# Side-chain swaps in a minibinder against an IS110-like transposase domain

The target is the Transposase IS110-like N-terminal domain-containing protein from Hyphomicrobiales.

Target sequence: MDYYAGIDVSLELSSVCVIDATGQIVREAKVASEPEALIAFLTELELPLTRIGLEAGPLSQWLYAGLAKAGYDVVLLETRHVKAALSAMIVKTDRRDARGIAHLLRMGWLRGDNQGEIQRQSG

Starting minibinder: SYEALLAELFRLFQQIMEAVTDPRRFERVERQVLAAIARVPPRKRGGLYRNAAFYREQHEEWLRRQ

Folding the sequences together gives this model.
């Protein structure tokens, strides 16, 4: 089964939401905004993460680099793209929180063209 | 206030990211970043120092390629 993680990065703590392919929330947590903490949390899940998304920002580049080096399929999401995509969803939510990001990844609404992800990973 | 300090830190981290390819600006902004981190409660400084170090390494990598 495919799993998706959305990460809402803040200066001290990042909110992480993991959902399955049906949109059910499997795990939610606040994790220190550091690569090692995020990697430890994601590793402990023992889930096949299909994709991880975080909004682009000064902390996010550091976090992205660590997650990518650890082998995760991670994308940086441009803030305006996240806002526009959330506004276009049939079930309207204006939140740019971790849940919204995870759903955008699950539904295939965003591409990771800002930092090395141009196409969907299938293939 | 603590809120104001966090906002200042976010701005400074944006500025240091932008300064990675500008040696004079990088030195100035890095000093400002480190000074602002020192005003945060000690238990919260570790991750902030590591984020600053990430940009220092990016800057040093850029310098090696010149």
């Amino acid at each position: 089964m495919d799993y998706y993680a959305g990460i809402d990065v803040s200066l001290e703590l990042s909110s992480v939401c993991v959902i399955d392919a049906t949109g059910q929330i499997v795990r939610e947590a606040k994790v220190a905004s550091e690569p090692e903490a995020l990697i430890a949390f994601l590793t402990e899940l023992e889930l096949p993460l299909t994709r991880i998304g975080l909004e682009a920002g000064p902390l996010s580049q550091w976090l992205y680099a660590g997650l990518a080096k650890a082998g995760y399929d991670v994308v940086l999401l441009e803030t305006r793209h996240v806002k526009a995509a959330l506004s276009a969803m049939i079930v309207k939510t204006d939140r740019r929180d971790a849940r919204g990001i995870a759903h955008l990844l699950r539904m295939g609404w965003l591409r990771g063209d800002n930092q090395g992800e141009i196409q969907r990973q299938s293939g | 206030s603590y809120e104001a300090l966090l906002a200042e830190l976010f701005r400074l981290f944006q500025q240091i990211m932008e300064a990675v390819t500008d040696p004079r600006r990088f030195e100035r902004v890095e000093r400002q970043v480190l000074a602002a981190i020192a005003r945060v409660p000690p238990r919260k400084r570790g991750g902030l120092y590591r984020n600053a170090a990430f940009y220092r390494e990016q800057h040093e990598e850029w310098l090696r390629r010149q």

Every structure and every verdict on binding here comes from computation, and none from measurement.

## N51D and Y55N

With N51D and Y55N in the binder's third helix, predicted binding is essentially unchanged. N51 packs against target L59 and W62, and Y55 hydrogen-bonds to the backbone of target P58. The mutant settles into a shifted pose, with D51 bonding to the target backbone at L59, S60 and W62, and N55 to Q61. These gains may be offset by losses elsewhere, including the salt bridge from binder R50 to target E34. The starting design remains the incumbent, the best so far.

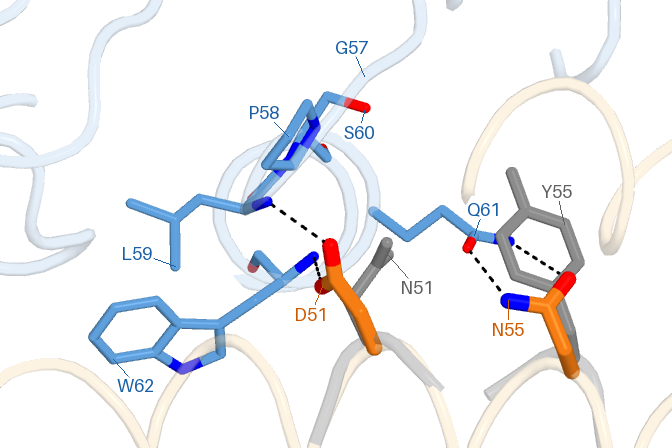
N51D and Y55N near target P58 to W62, with the old binder laid onto the new pose; old side chains are gray, new ones orange and target residues blue. The close-ups each come from a single predicted structure, whose polar contacts are dashed; a bond that most other predictions lack is treated as absent in the text.

## Y2I

Y2I, at the start of the first helix, is computed to be unfavorable. The tyrosine hydrogen-bonds to target E12, which an isoleucine side chain cannot do. The mutant has no reliable pose, so the lost bond is only a plausible cause.

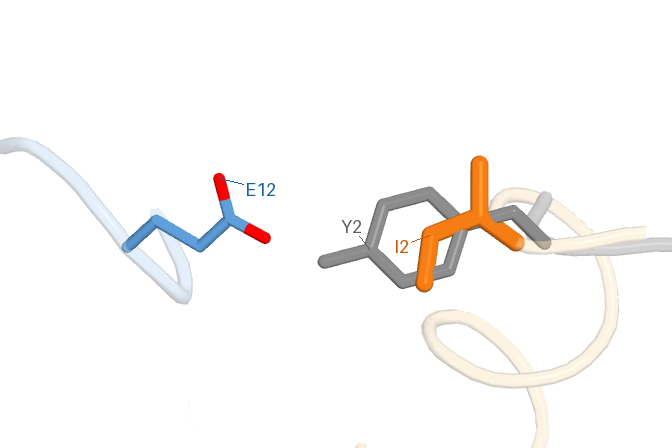
Y2I beside target E12, with the mutant laid onto the incumbent's pose.

## L9R and R50E

The modelled interface deteriorates with L9R and R50E, and the binder's placement becomes uncertain. L9 ordinarily lies against target L11, while R50 pairs with E34 and rests on W62. One swap brings charge to a hydrophobic contact and the other sets an acid near an acid. Either could be responsible.

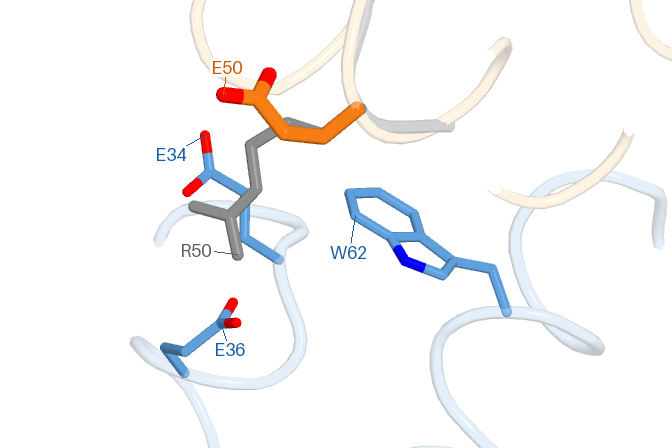
R50E with target E34, E36 and W62, the mutant overlaid on the incumbent's pose.

## R50K

R50K reduces predicted binding and leaves no dependable pose. Positive charge alone is evidently insufficient here. Lysine is shorter and lacks the flat guanidinium group, so it may be less able to reach target E34 while lying against W62.

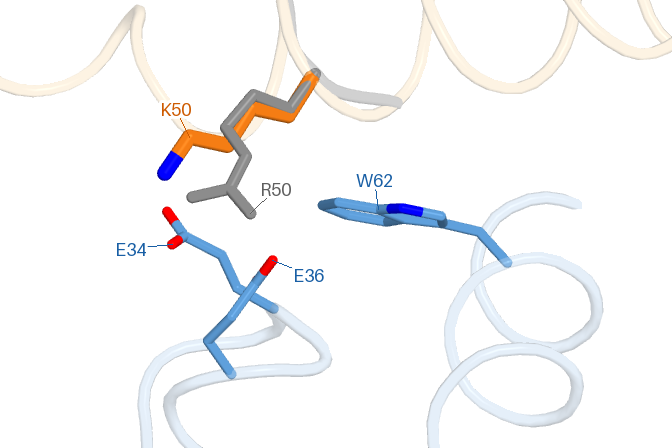
R50K with target E34, E36 and W62, the mutant overlaid on the incumbent's pose.

## L6F and L9K

Together, L6F and L9K are predicted to be deleterious. Both binder leucines pack against target L11, and without them no clear binding mode emerges. A rigid ring and a charged amine may fit this small hydrophobic patch less well, though their effects cannot be separated.

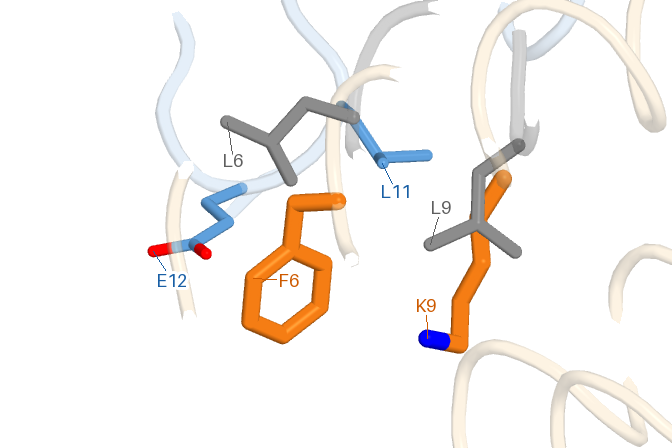
L6F and L9K near target L11 and E12.

## F13I, Q14N, N51Q and F54V

The mutant carrying F13I, Q14N, N51Q and F54V is computed to be unfavorable. In the incumbent, F13 covers target L11 and P58, Q14 only grazes P58, N51 meets L59 and W62, and F54 spans Q61, W62 and A65. Shrinking both aromatic residues probably removes useful packing, but with four swaps and no trustworthy pose, the cause stays open.

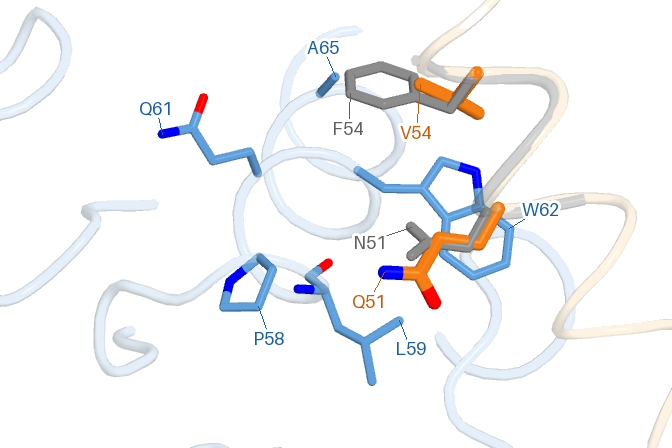
N51Q and F54V near target P58, L59, Q61, W62 and A65, with the mutant laid onto the incumbent's pose.

## K44L

Predicted binding is reduced by K44L, in the third helix. The lysine lies along target E12 and forms a salt bridge with it. Leucine offers the carboxylate no polar partner, which may be why the mutant cannot be placed with confidence.

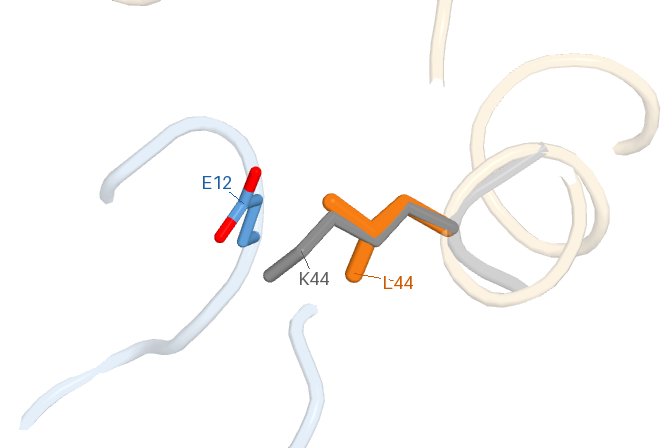
K44L beside target E12, with the mutant superposed on the incumbent's pose.

## R50A and N51Y

With R50A and N51Y, the modelled interface deteriorates and the pose is poorly defined. Alanine gives up the salt bridge to target E34, while tyrosine adds a large ring where asparagine fits against L59 and W62. Lost charge pairing, crowding or both could contribute.

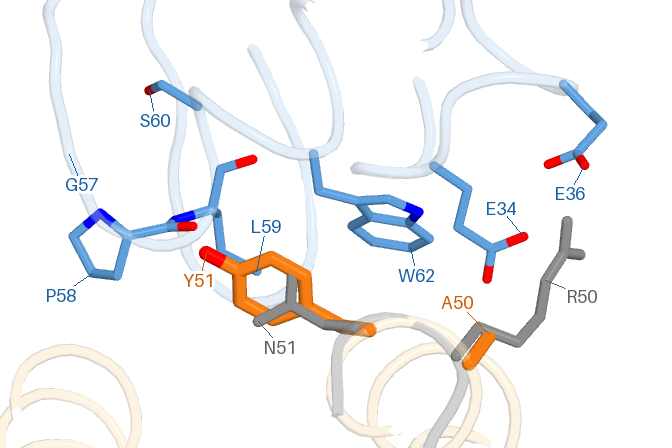
R50A and N51Y near target E34, E36 and G57 to W62, the mutant overlaid on the incumbent's pose.

## F10R, K44Y, G47S and L48H

Combining F10R, K44Y, G47S and L48H is computed to be strongly favorable. R10 keeps the phenylalanine's contact with target L11 but not with P58. Y44 lies against E12 without the former salt bridge, and H48 takes over the leucine's contact with L11. S47 rests on W62, which glycine scarcely reached.

Elsewhere, binder Y2 gains packing against target E12, F13 against L59 and Q14 against P58, while N51 loses touch with L59. The benefit may come from a better overall fit, and no single swap can claim it. All four pass into the new incumbent.

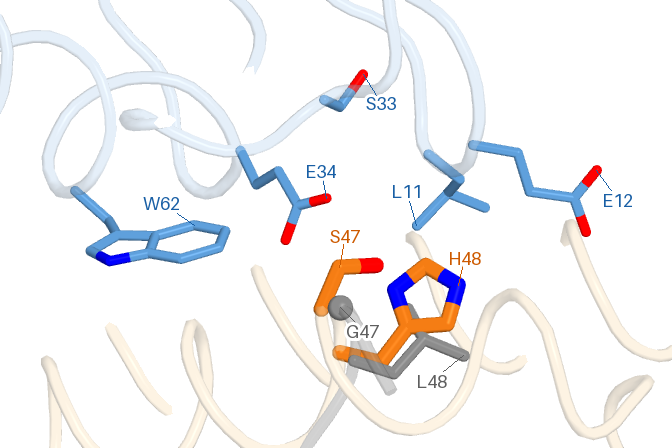
G47S and L48H with target L11, E12, S33, E34 and W62.

## I16L and Y44K

The modelled interface improves with I16L and Y44K. Lysine returns to position 44 and restores the salt bridge to target E12, where tyrosine only packed. Binder S47 also gains contact with E34 and Y55 with Q61, while R10 moves from L11 to L59.

The charge pair is a natural explanation. However, although neither residue at position 16 steadily touches the target, leucine favors helices more than isoleucine does and could help indirectly. Both swaps are carried forward.

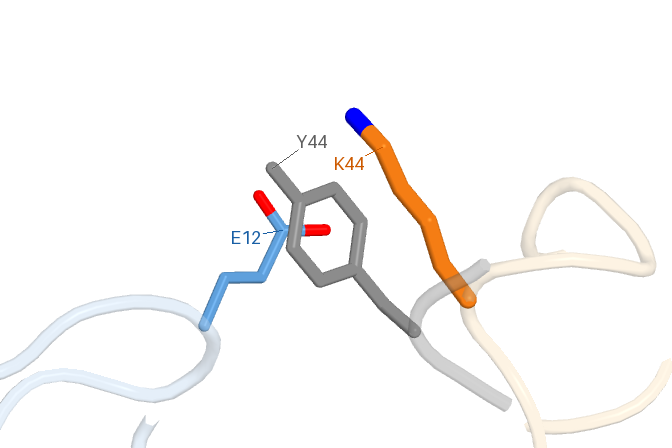
Y44K beside target E12.

## Q14E and Y55F

Q14E with Y55F is predicted to be strongly deleterious. Both positions still touch target P58, but phenylalanine lacks the hydroxyl that bonds to the P58 backbone, and it also loses the contact with Q61. Binder R10 and F13 withdraw from L59. The missing hydrogen bond is a likely cost, although the new negative charge at position 14 may also matter on this acid-bearing face of the target.

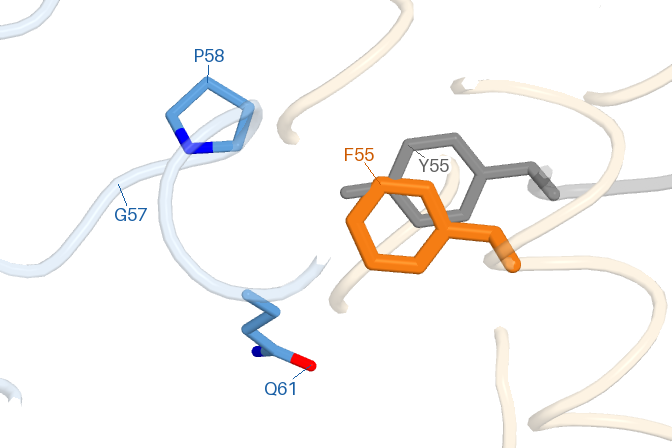
Y55F with target G57, P58 and Q61.

## R50L

Predicted binding falls sharply with R50L. In this incumbent, R50 forms its salt bridge with target E36 and still lies against W62. Leucine keeps the W62 contact but loses the charge pair, which suggests that hydrophobic bulk alone is a poor fit beside these glutamates.

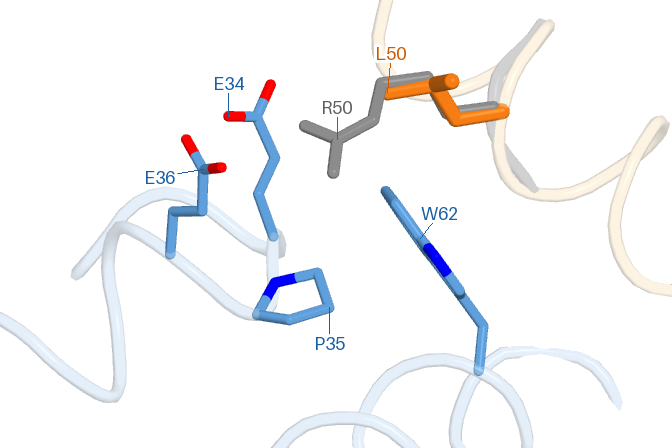
R50L with target E34, P35, E36 and W62.

## R50G

R50G is computed to be favorable. Glycine also forfeits the bridge to target E36, and it hardly reaches W62, but neighboring binder N51 gains a hydrogen bond to the backbone of P58.

The salt bridge is therefore dispensable in this background. One reading is that a side chain here hinders the helix from settling against the target: arginine partly compensates with a well-placed charge, lysine and leucine do not, and glycine removes the obstacle. This mutant becomes the incumbent.

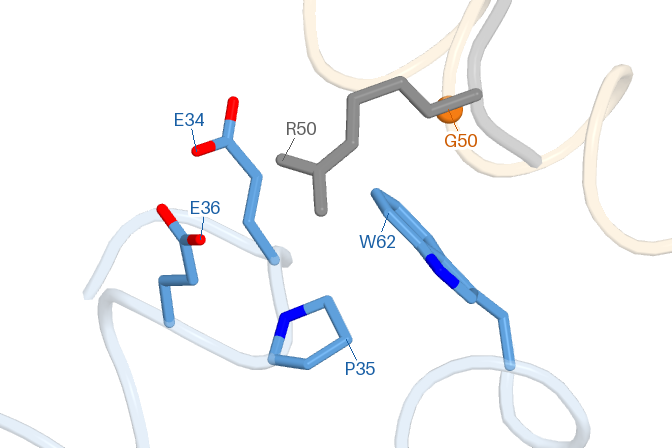
R50G with target E34, P35, E36 and W62.

## Y2K and F54I

The modelled interface deteriorates severely under Y2K and F54I, leaving no credible pose. Y2 both packs against and hydrogen-bonds to target E12, and F54 covers Q61, W62 and A65. Lysine could in principle pair with E12, but neither replacement offers a broad ring. Aromatic packing may be what is missed, at either site or both.

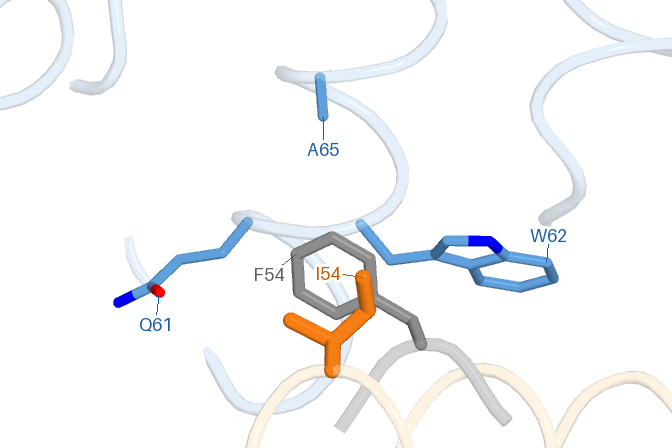
F54I with target Q61, W62 and A65.

## K44M and G50I

K44M and G50I greatly reduce predicted binding, and the mutant finds no convincing placement. In the incumbent, K44 now only brushes target E12 and G50 only brushes W62, so lost contacts explain little. Isoleucine may restore the obstruction that glycine removed, and methionine gives up any electrostatic attraction to E12.

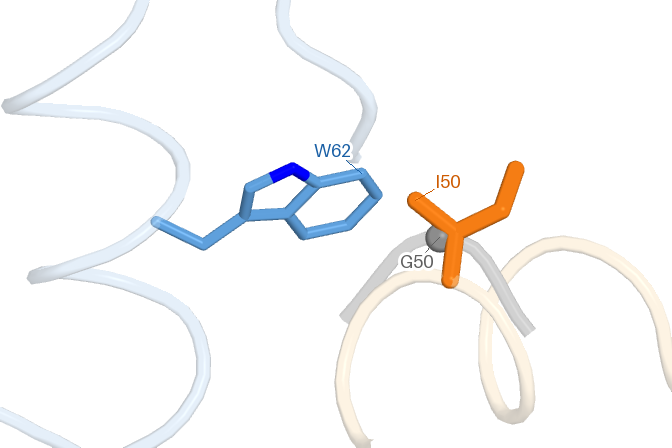
G50I beside target W62.

## M17I

On its own, M17I in the first helix is computed to be strongly unfavorable. Isoleucine touches target P58 just as methionine does, but binder Y55 loses its packing on P58, and F13 shifts from L59 to P58. The contacts do not fully explain so large an effect. A stiff, β-branched side chain may fit around the proline less well than flexible methionine.

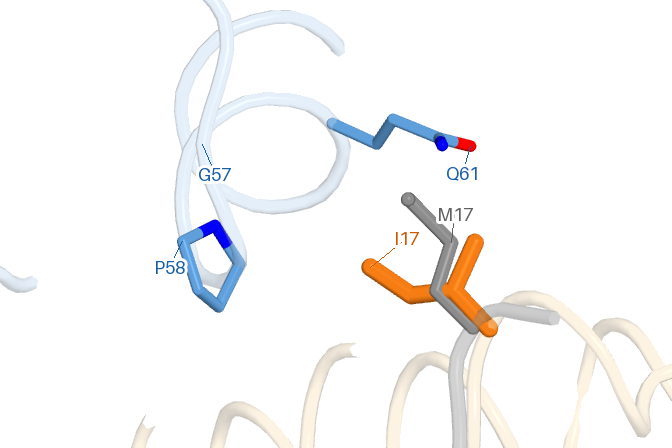
M17I with target G57, P58 and Q61.

## L6E, R10A, K44S and Y55E

The set L6E, R10A, K44S and Y55E is predicted to be highly deleterious, with no reliable pose. L6 and R10 normally pack against target L11, L6 and K44 lie near E12, and Y55 holds the P58 backbone while touching Q61. The mutant removes positive charge, adds acids and drops the tyrosine's hydrogen bond. Charge repulsion and lost packing are both plausible.

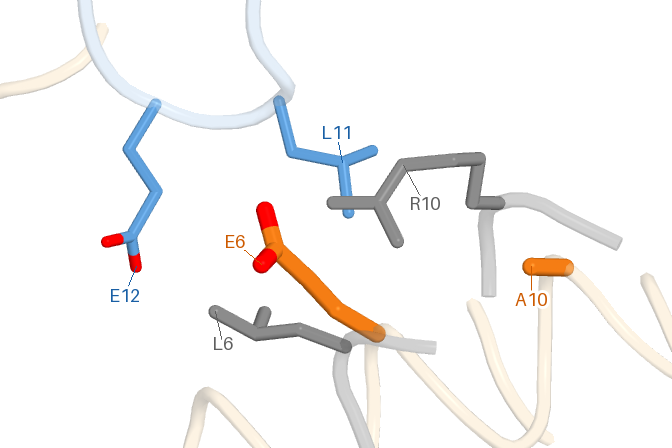
L6E and R10A near target L11 and E12, with the mutant laid onto the incumbent's pose.

## L6W and N51Y

With L6W and N51Y, predicted binding is much reduced. W6 retains the leucine's contacts with target L11 and E12. Y51 trades the hydrogen bond to the P58 backbone for bonds to the backbone of S10 and L59, and packs against L11, L59 and W62. Meanwhile, binder Y2 loses packing on E12, S47 on E34 and Y55 on Q61. The larger rings may gain local contacts at the expense of their neighbors' fit.

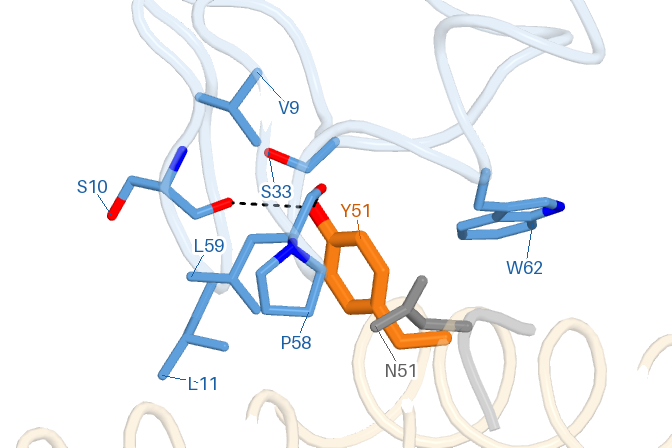
N51Y among target V9, S10, L11, S33, P58, L59 and W62.

## L6Y and L9Q

L6Y with L9Q is predicted to be neutral. Y6 keeps the packing against target L11 and E12 and adds a hydrogen bond to E12, while Q9 still touches L11. Binder S47 gains a bond to the L11 backbone, but Y2 loses its hold on E12. One tyrosine appears to replace the other as the glutamate's partner, with no net gain, so the incumbent stays.

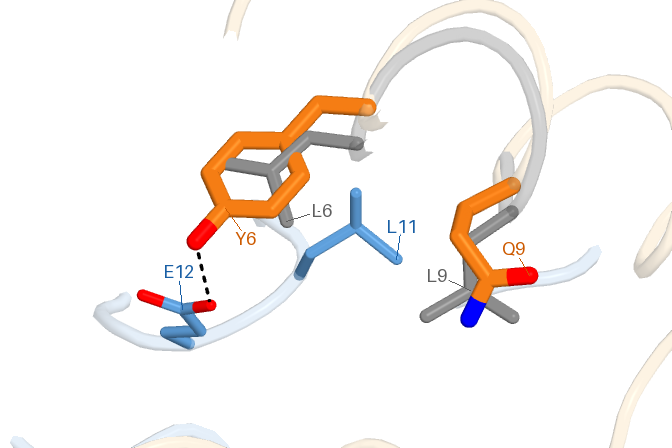
L6Y and L9Q near target L11 and E12.

## The resulting design

The best design is the R50G mutant, which differs from the start by F10R, I16L, G47S, L48H and R50G. Its modelled interface is confidently placed, and its predicted binding is greatly improved over the start.

Final sequence: SYEALLAELRRLFQQLMEAVTDPRRFERVERQVLAAIARVPPRKRGSHYGNAAFYREQHEEWLRRQ

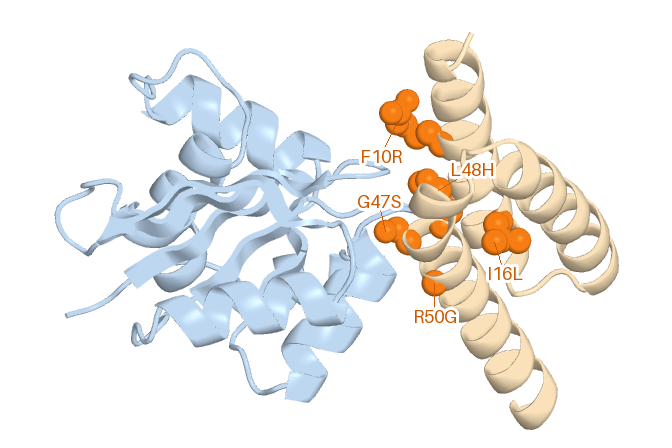
The final complex, with the target pale blue, the binder pale orange and the side chains that differ from the start as orange spheres.

## What the predictions favor against this target

Around target L11, the predictions favor close packing from binder L6, L9, R10, F13 and H48. Polar residues can take part, as R10, H48 and the tolerated Q9 show, although mutants with a positive charge at position 9 fare worse. Target E12 is best served by polar partners: a tyrosine hydroxyl from position 2, or from position 6 in its place, and lysine at 44.

At target P58, the preferred arrangement has Q14 and flexible M17 against the proline, with compact N51 and the Y55 hydroxyl bonding to its backbone. F54 lays an aromatic ring across target Q61, W62 and A65. Nearby, small residues are favored, with S47 bonding to target E34 through its own backbone and glycine at position 50.

The clearest swaps to avoid, each unfavorable on its own in the models, are aliphatic replacements of Y2 or K44, isoleucine at 17, and leucine or lysine at 50. Combined swaps also argue, less directly, against shrinking F13 or F54, placing tyrosine at 51 and adding acids near the target's glutamates. Overall, the predictions favor a snug fit with well-placed hydrogen bonds over added bulk.